# Mutating a nanobody against a DUF5655 domain-containing protein

The target is a DUF5655 domain-containing protein from Alphaproteobacteria.

Target sequence: MDRDTDLFVQAFWVKCRDVIRPELDRAVDDLKGAGHDASVSTQEYSPVADQLPDIGPVLTLTVHPKGAPEGRALQFHGDVAKGNLEVIGAGAKAAHRYELAAVDEVVTKREIADWLAVALNHHP

Starting nanobody binder, numbered sequentially along the chain: QLQLVESGGGLVQAGGSLRLSCTASGSTYIMGWFRQGPGKEREFVAYIRVIDGKTYYADSVKGRFTISRDNAKNTLYLQMNSLKSEDTAVYYCAAIPLEMENKLVWGKGTRVTVSS

The predicted pose of the binder on its target:
Amino acid sequence: MDRDTDLFVQAFWVKCRDVIRPELDRAVDDLKGAGHDASVSTQEYSPVADQLPDIGPVLTLTVHPKGAPEGRALQFHGDVAKGNLEVIGAGAKAAHRYELAAVDEVVTKREIADWLAVALNHHP
Amino acid sequence: QLQLVESGGGLVQAGGSLRLSCTASGSTYIMGWFRQGPGKEREFVAYIRVIDGKTYYADSVKGRFTISRDNAKNTLYLQMNSLKSEDTAVYYCAAIPLEMENKLVWGKGTRVTVSS
């Protein structure tokens, strides 16, 4: 792994630790309180790990909506080739891309809320 | 435990085509194919990122092989065209379960033989 990739991956996980993961953990608590099962998981960046090239880094929220047959995921991917963060969720029309510095609590809360409205089939 | 079941292997003449299938028993982050030829180490062929269908290929198969997935059936495909004798191998389905970190799960493999 070259040095620029290593530095980006470190910055990605710092952003996850300081901003994204806390918001996901709150969302999991709220979802469980509403009767849904949910979890947070990670995959480390691996240019050759387990013989699969260029895996991760990614932080995933998985939701199992009450009454739904399958779990659905919202993922925060570090795009090491482009040096930015990609937010994509099951059922979303397109990914949203951010510079790491632009990802703050406001952006993170909005991405989670917007996706959950779709993933839970929520139509206020 | 995630289970992977491959099918579609067989004997085919060089220049021919074959499609492999792999059905997964649960949710996955990544599904892909590896192969091991006679006397060779297992090598990466292709994988698909399940959430958005983004694909990645080994250089040796680009333009000849296409990976795809049927989300409703949780089934992975490998379409292999313009087959060469060098493609002779046991092909293994592999996946990373969605909620299990850094765990690669393997199928039993399906045999592909490309004759001259």

Every structure and outcome here reflects how a prediction model sees the interface, and none is a laboratory measurement.

## Trial 1: I51N

What happens when the binder's I51 becomes a polar asparagine? The modelled interface deteriorates, so the starting design stays. I51 rests against target A73, Q75, I88 and G89. N51 hydrogen-bonds to the backbone of target A73 and I88 and touches I88 and A90, while binder E99 loses its bond to target S39. The new bonds apparently do not repay the lost nonpolar packing.

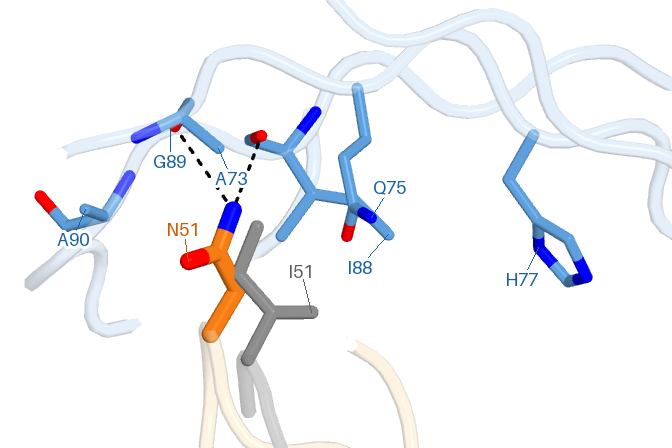
I51N near target A73, Q75, I88 and G89, with the old side chain gray, the new one orange and target residues blue. Only one of the repeated predictions is pictured each time, with dashes for its possible hydrogen bonds; the text follows the consensus of the predictions, so the two can differ.

## Trial 2: E99Q

How does the binder fare with E99Q, which removes a charge but keeps the length? It is inferior by the score. E99 hydrogen-bonds to target S39 and H64 and lies against T62, whereas the model cannot place Q99 reliably. The carboxylate may be the better hydrogen-bond acceptor for this polar patch.

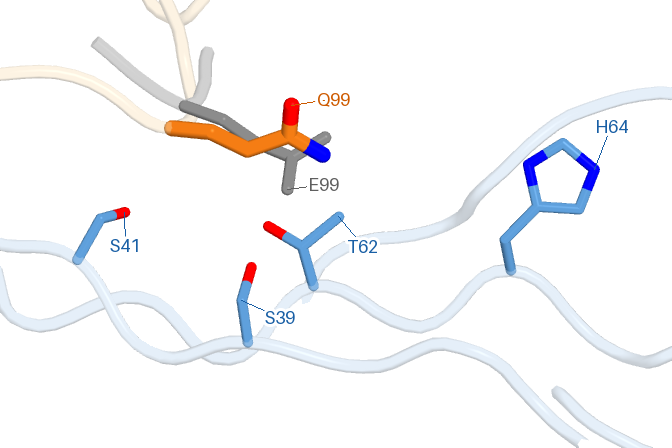
E99Q beside target S39, S41, T62 and H64.

## Trial 3: L104S

What does a small polar side chain do at binder position 104? With L104S, the modelled interface worsens. Leucine touches target L52, but serine finds no lasting partner. Binder F34, Y47 and I96 also lose contacts along the target's Q51–P53 stretch, suggesting that L104 helps seat this loop.

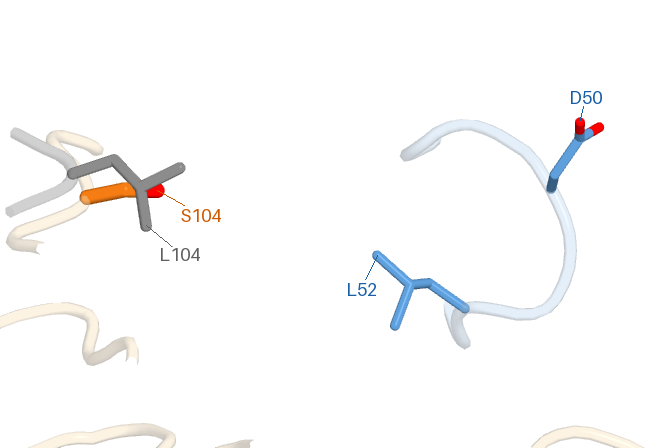
L104S with target D50 and L52.

## Trial 4: Y29M

What follows when the binder's aromatic Y29 becomes a flexible methionine? The modelled interface improves, and Y29M is carried forward. Tyrosine touches target Q43, I55, V58, Q75 and H77, while methionine keeps only Q43. Elsewhere, binder E101 meets target S41, and binder N102 trades a backbone bond to target Q43 for contact with E44.

The contacts do not readily explain the gain, though a slimmer side chain may let its neighbours settle better.

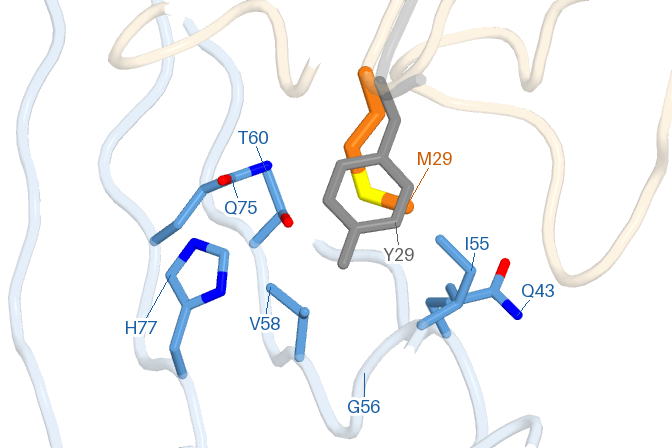
Y29M among target Q43, I55, V58, Q75 and H77.

## Trial 5: E99N

How does a shorter, neutral side chain serve at binder position 99? By the score, E99N is far inferior to the best design so far. Glutamate bonds to target S39 and H64, but asparagine has no well-defined position. Together with E99Q, this suggests that the charge matters, and perhaps the reach too.

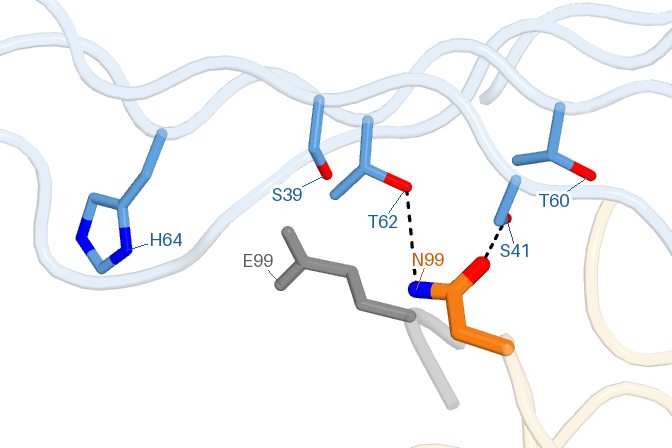
E99N near target S39, T62 and H64.

## Trial 6: I30F

What comes of giving the binder an aromatic ring with I30F? The modelled interface deteriorates. Both side chains touch target I55, and binder I96 even gains contact with target Q43. The contacts leave the decline unexplained, although a flat ring may fit less comfortably than a branched chain.

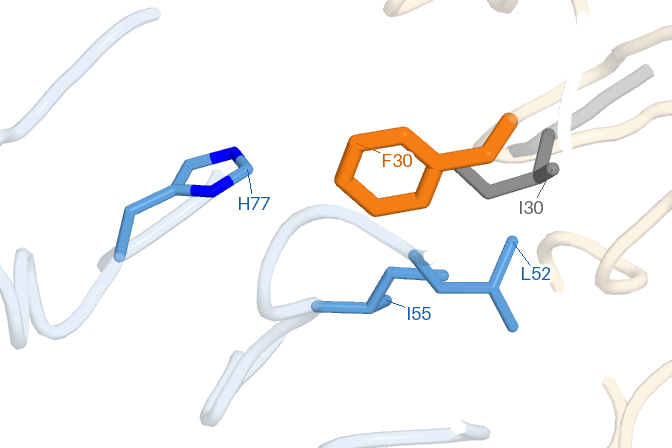
I30F beside target L52, I55 and H77.

## Trial 7: D52A and E101Q

What if the binder sheds two negative charges through D52A and E101Q? The pair is superior by the score and enters the best design so far. Position 52 touches target I88 either way. E101 bonded to target T42, whereas Q101 bonds to target T60 and the Q43 backbone while lying against T42 and Q43.

Binder R49 and N102 gain bonds to target H77 and Q43 respectively, while binder I96 parts from target L52 and binder E99 loses its bond to target S39. Glutamine's ability to donate as well as accept hydrogen bonds may help, but this trial alone cannot separate the mutations.

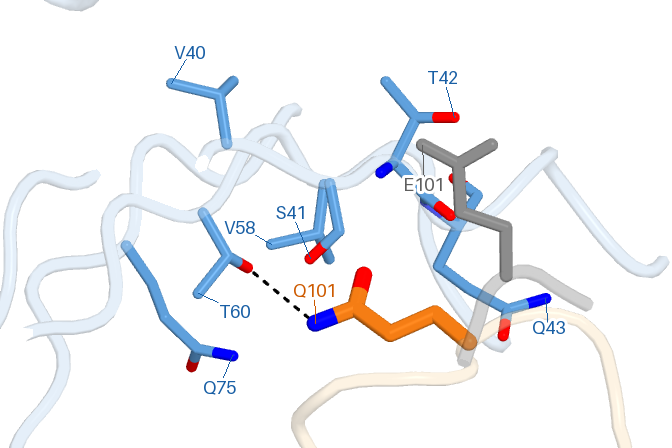
E101Q with target S41, T42, Q43 and T60.

## Trial 8: Q101P

What is the effect of stiffening the binder's loop with Q101P? The result is inferior by the score. Proline touches target S41 and makes a backbone bond to Q43, but it has no side-chain amide to bond with target T60. Binder E99 also loses contact with target T62. Any benefit of rigidity seems too small to offset these losses.

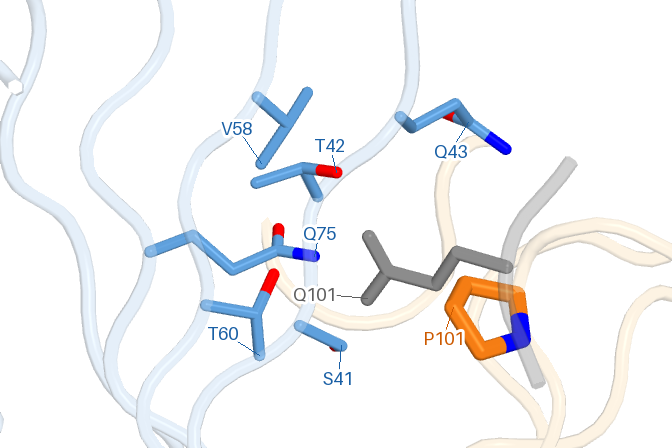
Q101P near target S41, T42, Q43 and T60.

## Trial 9: N102D

How does the binder respond to N102D, which keeps the shape and adds a charge? Its modelled interface deteriorates sharply. N102 bonds to target Q43 and to the backbone of T42 and E44. D102 retains only a bond to Q43, and binder Q101 slips away from target T42. Aspartate's side chain cannot donate to backbone carbonyls and may be repelled by target E44.

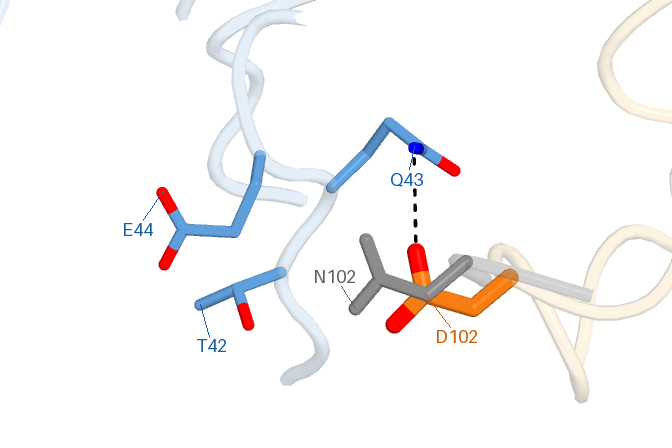
N102D alongside target T42, Q43 and E44.

## Trial 10: A52D

What happens when A52D restores the binder's original aspartate? The modelled interface improves, and the mutation is kept. Both residues touch target I88, so the contacts offer no explanation.

The best design so far now carries just Y29M and E101Q. Since it surpasses Y29M alone, the gain in trial 7 can be credited to E101Q.

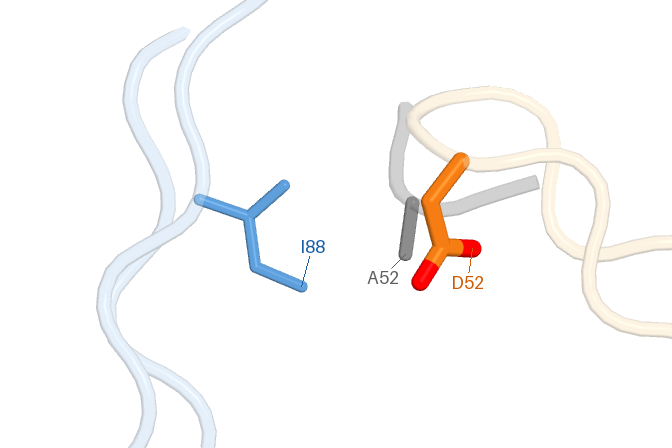
A52D next to target I88.

## Trial 11: I30M

What does an unbranched hydrophobic chain do in place of the binder's I30? I30M proves far inferior by the score. Methionine only grazes target I55, and binder Y47 loses its contact with target L52 and its bond to the P53 backbone. Taken with I30F, this suggests that isoleucine's compact shape matters beyond simple hydrophobicity.

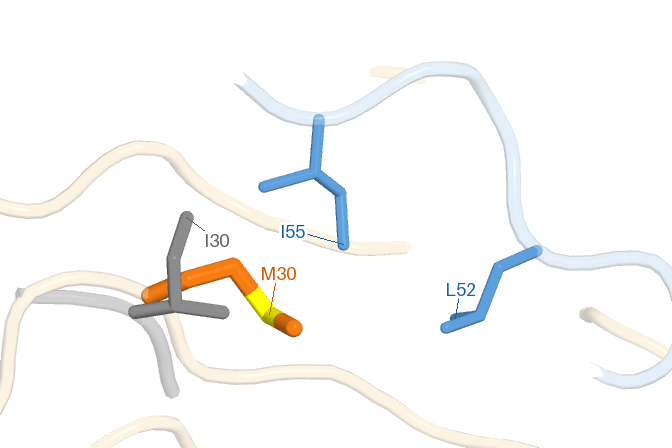
I30M with target L52 and I55.

## Trial 12: R49N

How does the design fare when binder R49 becomes asparagine? The modelled interface worsens greatly. Arginine lies against target H77 and forms a salt bridge with E86, while N49 cannot be placed with confidence. A short, neutral side chain probably lacks both the reach and the charge this site favors.

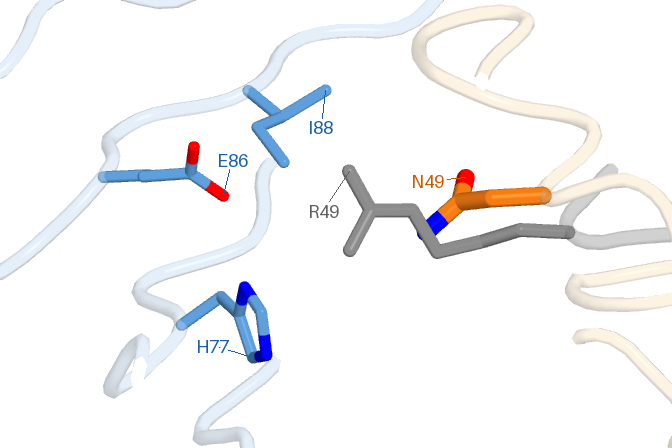
R49N near target H77, E86 and I88.

## Trial 13: Q101K and N102D

What results from placing opposite charges side by side in the binder with Q101K and N102D? The design is far inferior by the score. The original amides bond to target T60 and along S41–E44, but neither replacement settles into a reliable position. N102D was already damaging alone, so lysine's own effect is unclear, beyond its failure to rescue the design.

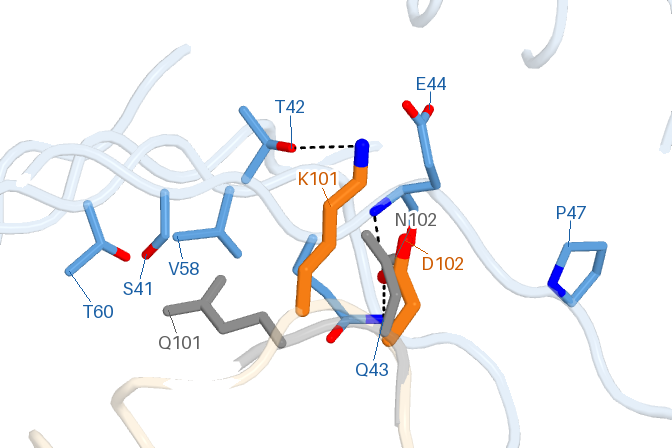
Q101K and N102D beside target S41, T42, Q43, E44 and T60.

## Trial 14: Q101Y

How does a large aromatic residue fare at binder position 101? With Q101Y, the modelled interface deteriorates severely. Tyrosine keeps no consistent contact, giving up glutamine's bonds to target S41, T60 and the Q43 backbone. Binder N102 also loses bonds to target T42 and Q43, although binder E99 regains target S39. The ring may be too bulky for this spot and unsettle its neighbour.

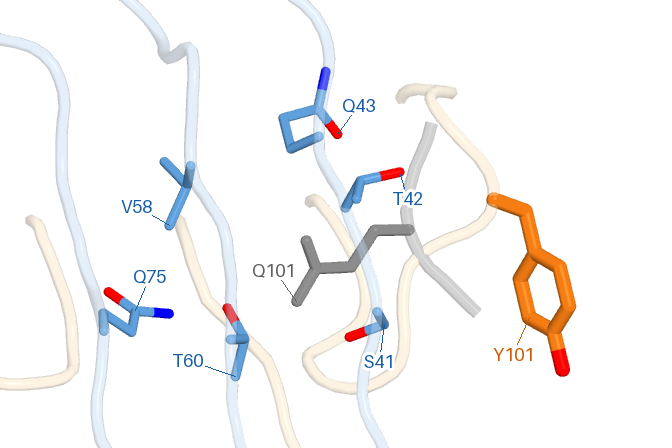
Q101Y among target S41, T42, Q43 and T60.

## Trial 15: Y47R and Q101N

What do the binder mutations Y47R and Q101N do together? They leave the design far inferior by the score. R47 preserves tyrosine's bonds to the backbone of target P53 and D54 and still touches L52 and I55, but no longer lies against P53. N101 has no stable partner, and binder N102 loses its bond to the target's T42 backbone. Asparagine may be too short at 101, though either mutation could contribute.

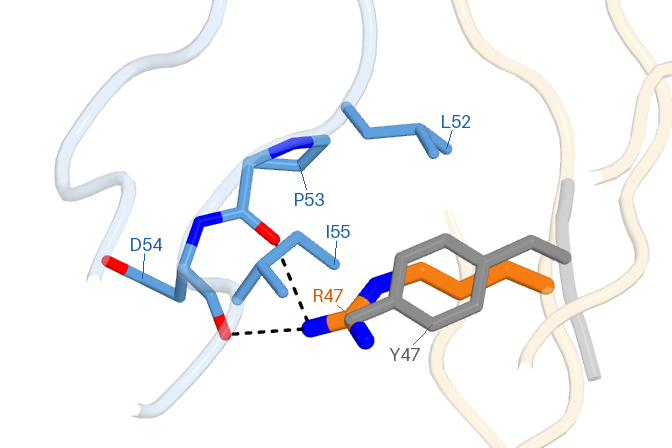
Y47R with target L52, P53, D54 and I55.

## Trial 16: S27I

What changes when the binder's S27 becomes a nonpolar isoleucine? The modelled interface deteriorates by a wide margin. Serine bonds to the backbone of target G71, which isoleucine, lacking a hydroxyl, merely brushes. Binder Y47 and E99 also lose bonds to target D54 and H64 respectively, and new contacts from binder Y56 and I96 do not compensate. S27 may help hold the binder's orientation.

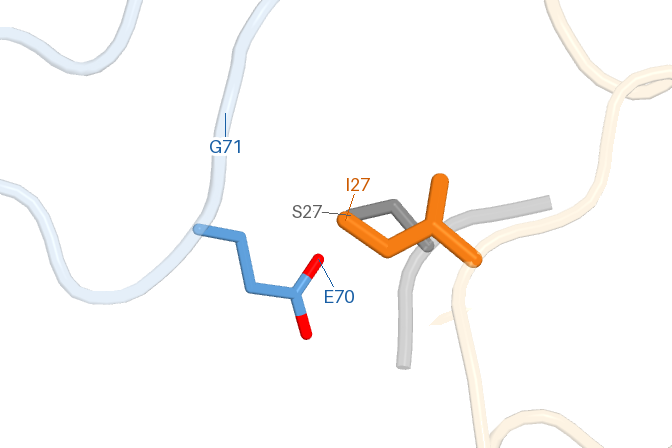
S27I beside target E70 and G71.

## Trial 17: M29Y and Q101P

What if the binder combines a return to tyrosine, M29Y, with Q101P? By the score, this falls far below the best design so far. Y29 adds target V58 and Q75 to its contact with Q43. P101 touches target S41 and T42 without glutamine's hydrogen bonds, and binder Y47 and E99 lose their bonds to target D54 and H64. Each incoming residue was disfavored in an earlier comparison, so both plausibly contribute.

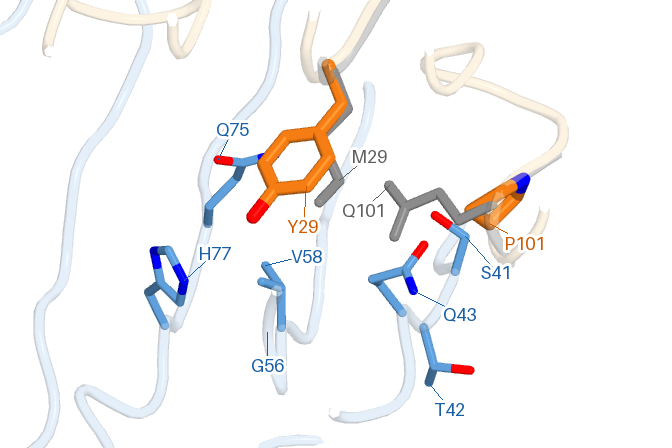
M29Y and Q101P near target S41, T42, Q43, V58 and Q75.

## Trial 18: I96R

How does a long, positive side chain behave at binder position 96? I96R makes the modelled interface much worse. Isoleucine only skims target Q43, L52 and I55, yet the model finds no dependable placement for arginine. There may be little room for a large charged group beside these mostly nonpolar residues.

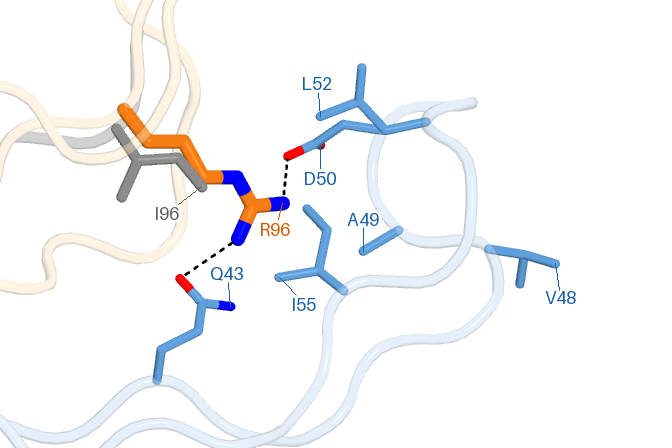
I96R among target Q43, V48, L52 and I55.

## Trial 19: I96H

What about histidine in place of the binder's I96? I96H is also far inferior by the score. Isoleucine's light contacts with target Q43, L52 and I55 give way to a side chain of uncertain position. Both replacements are polar, so I96 may supply a hydrophobic fit that matters more than its faint contacts imply.

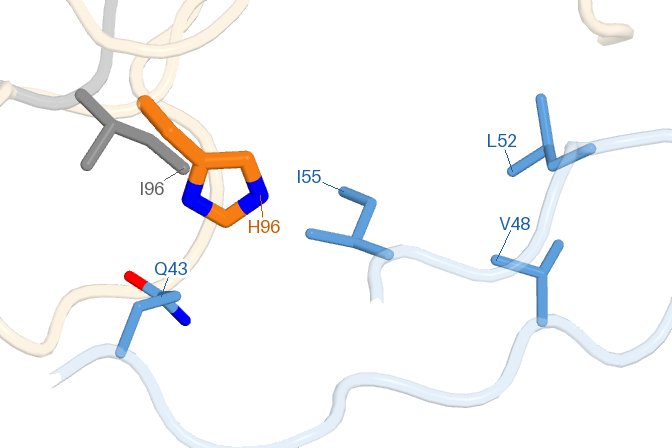
I96H with target Q43, V48, L52 and I55.

## The final design

The best design overall comes from trial 10 and differs from the start by Y29M and E101Q. It is far superior to the start by the score, and its interface is predicted with confidence.

Final sequence: QLQLVESGGGLVQAGGSLRLSCTASGSTMIMGWFRQGPGKEREFVAYIRVIDGKTYYADSVKGRFTISRDNAKNTLYLQMNSLKSEDTAVYYCAAIPLEMQNKLVWGKGTRVTVSS

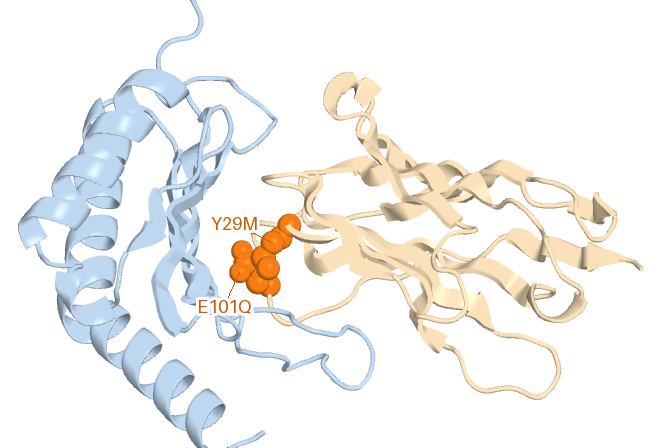
The final complex, with the target pale blue, the binder pale orange and the side chains changed by Y29M and E101Q as orange spheres.

## What this target wants from a binder

Along target S41–E44 and T60, the predictions favor neutral amides that both donate and accept hydrogen bonds: glutamine at binder position 101 and asparagine at 102. They favor charge where it has a suitable partner, with binder R49 facing target E86 and binder E99 facing target H64. Binder S27 offers a small hydroxyl to the target's G71 backbone.

Around the target's Q51–I55 loop, the favored binder surface is largely hydrophobic: I30, I96 and L104, together with the aromatic F34, F44 and Y47, whose individual roles are untested. Binder I51 covers another patch at target A73 and I88. Methionine is preferred to tyrosine at binder position 29, and aspartate to alanine at 52, for reasons the contacts leave open.

In the binder, the predictions argue against neutralizing 49 or 99, making 101 or 102 acidic, or putting proline or tyrosine at 101. They also disfavor polar residues at 51, 96 and 104, phenylalanine or methionine at 30, and isoleucine at 27.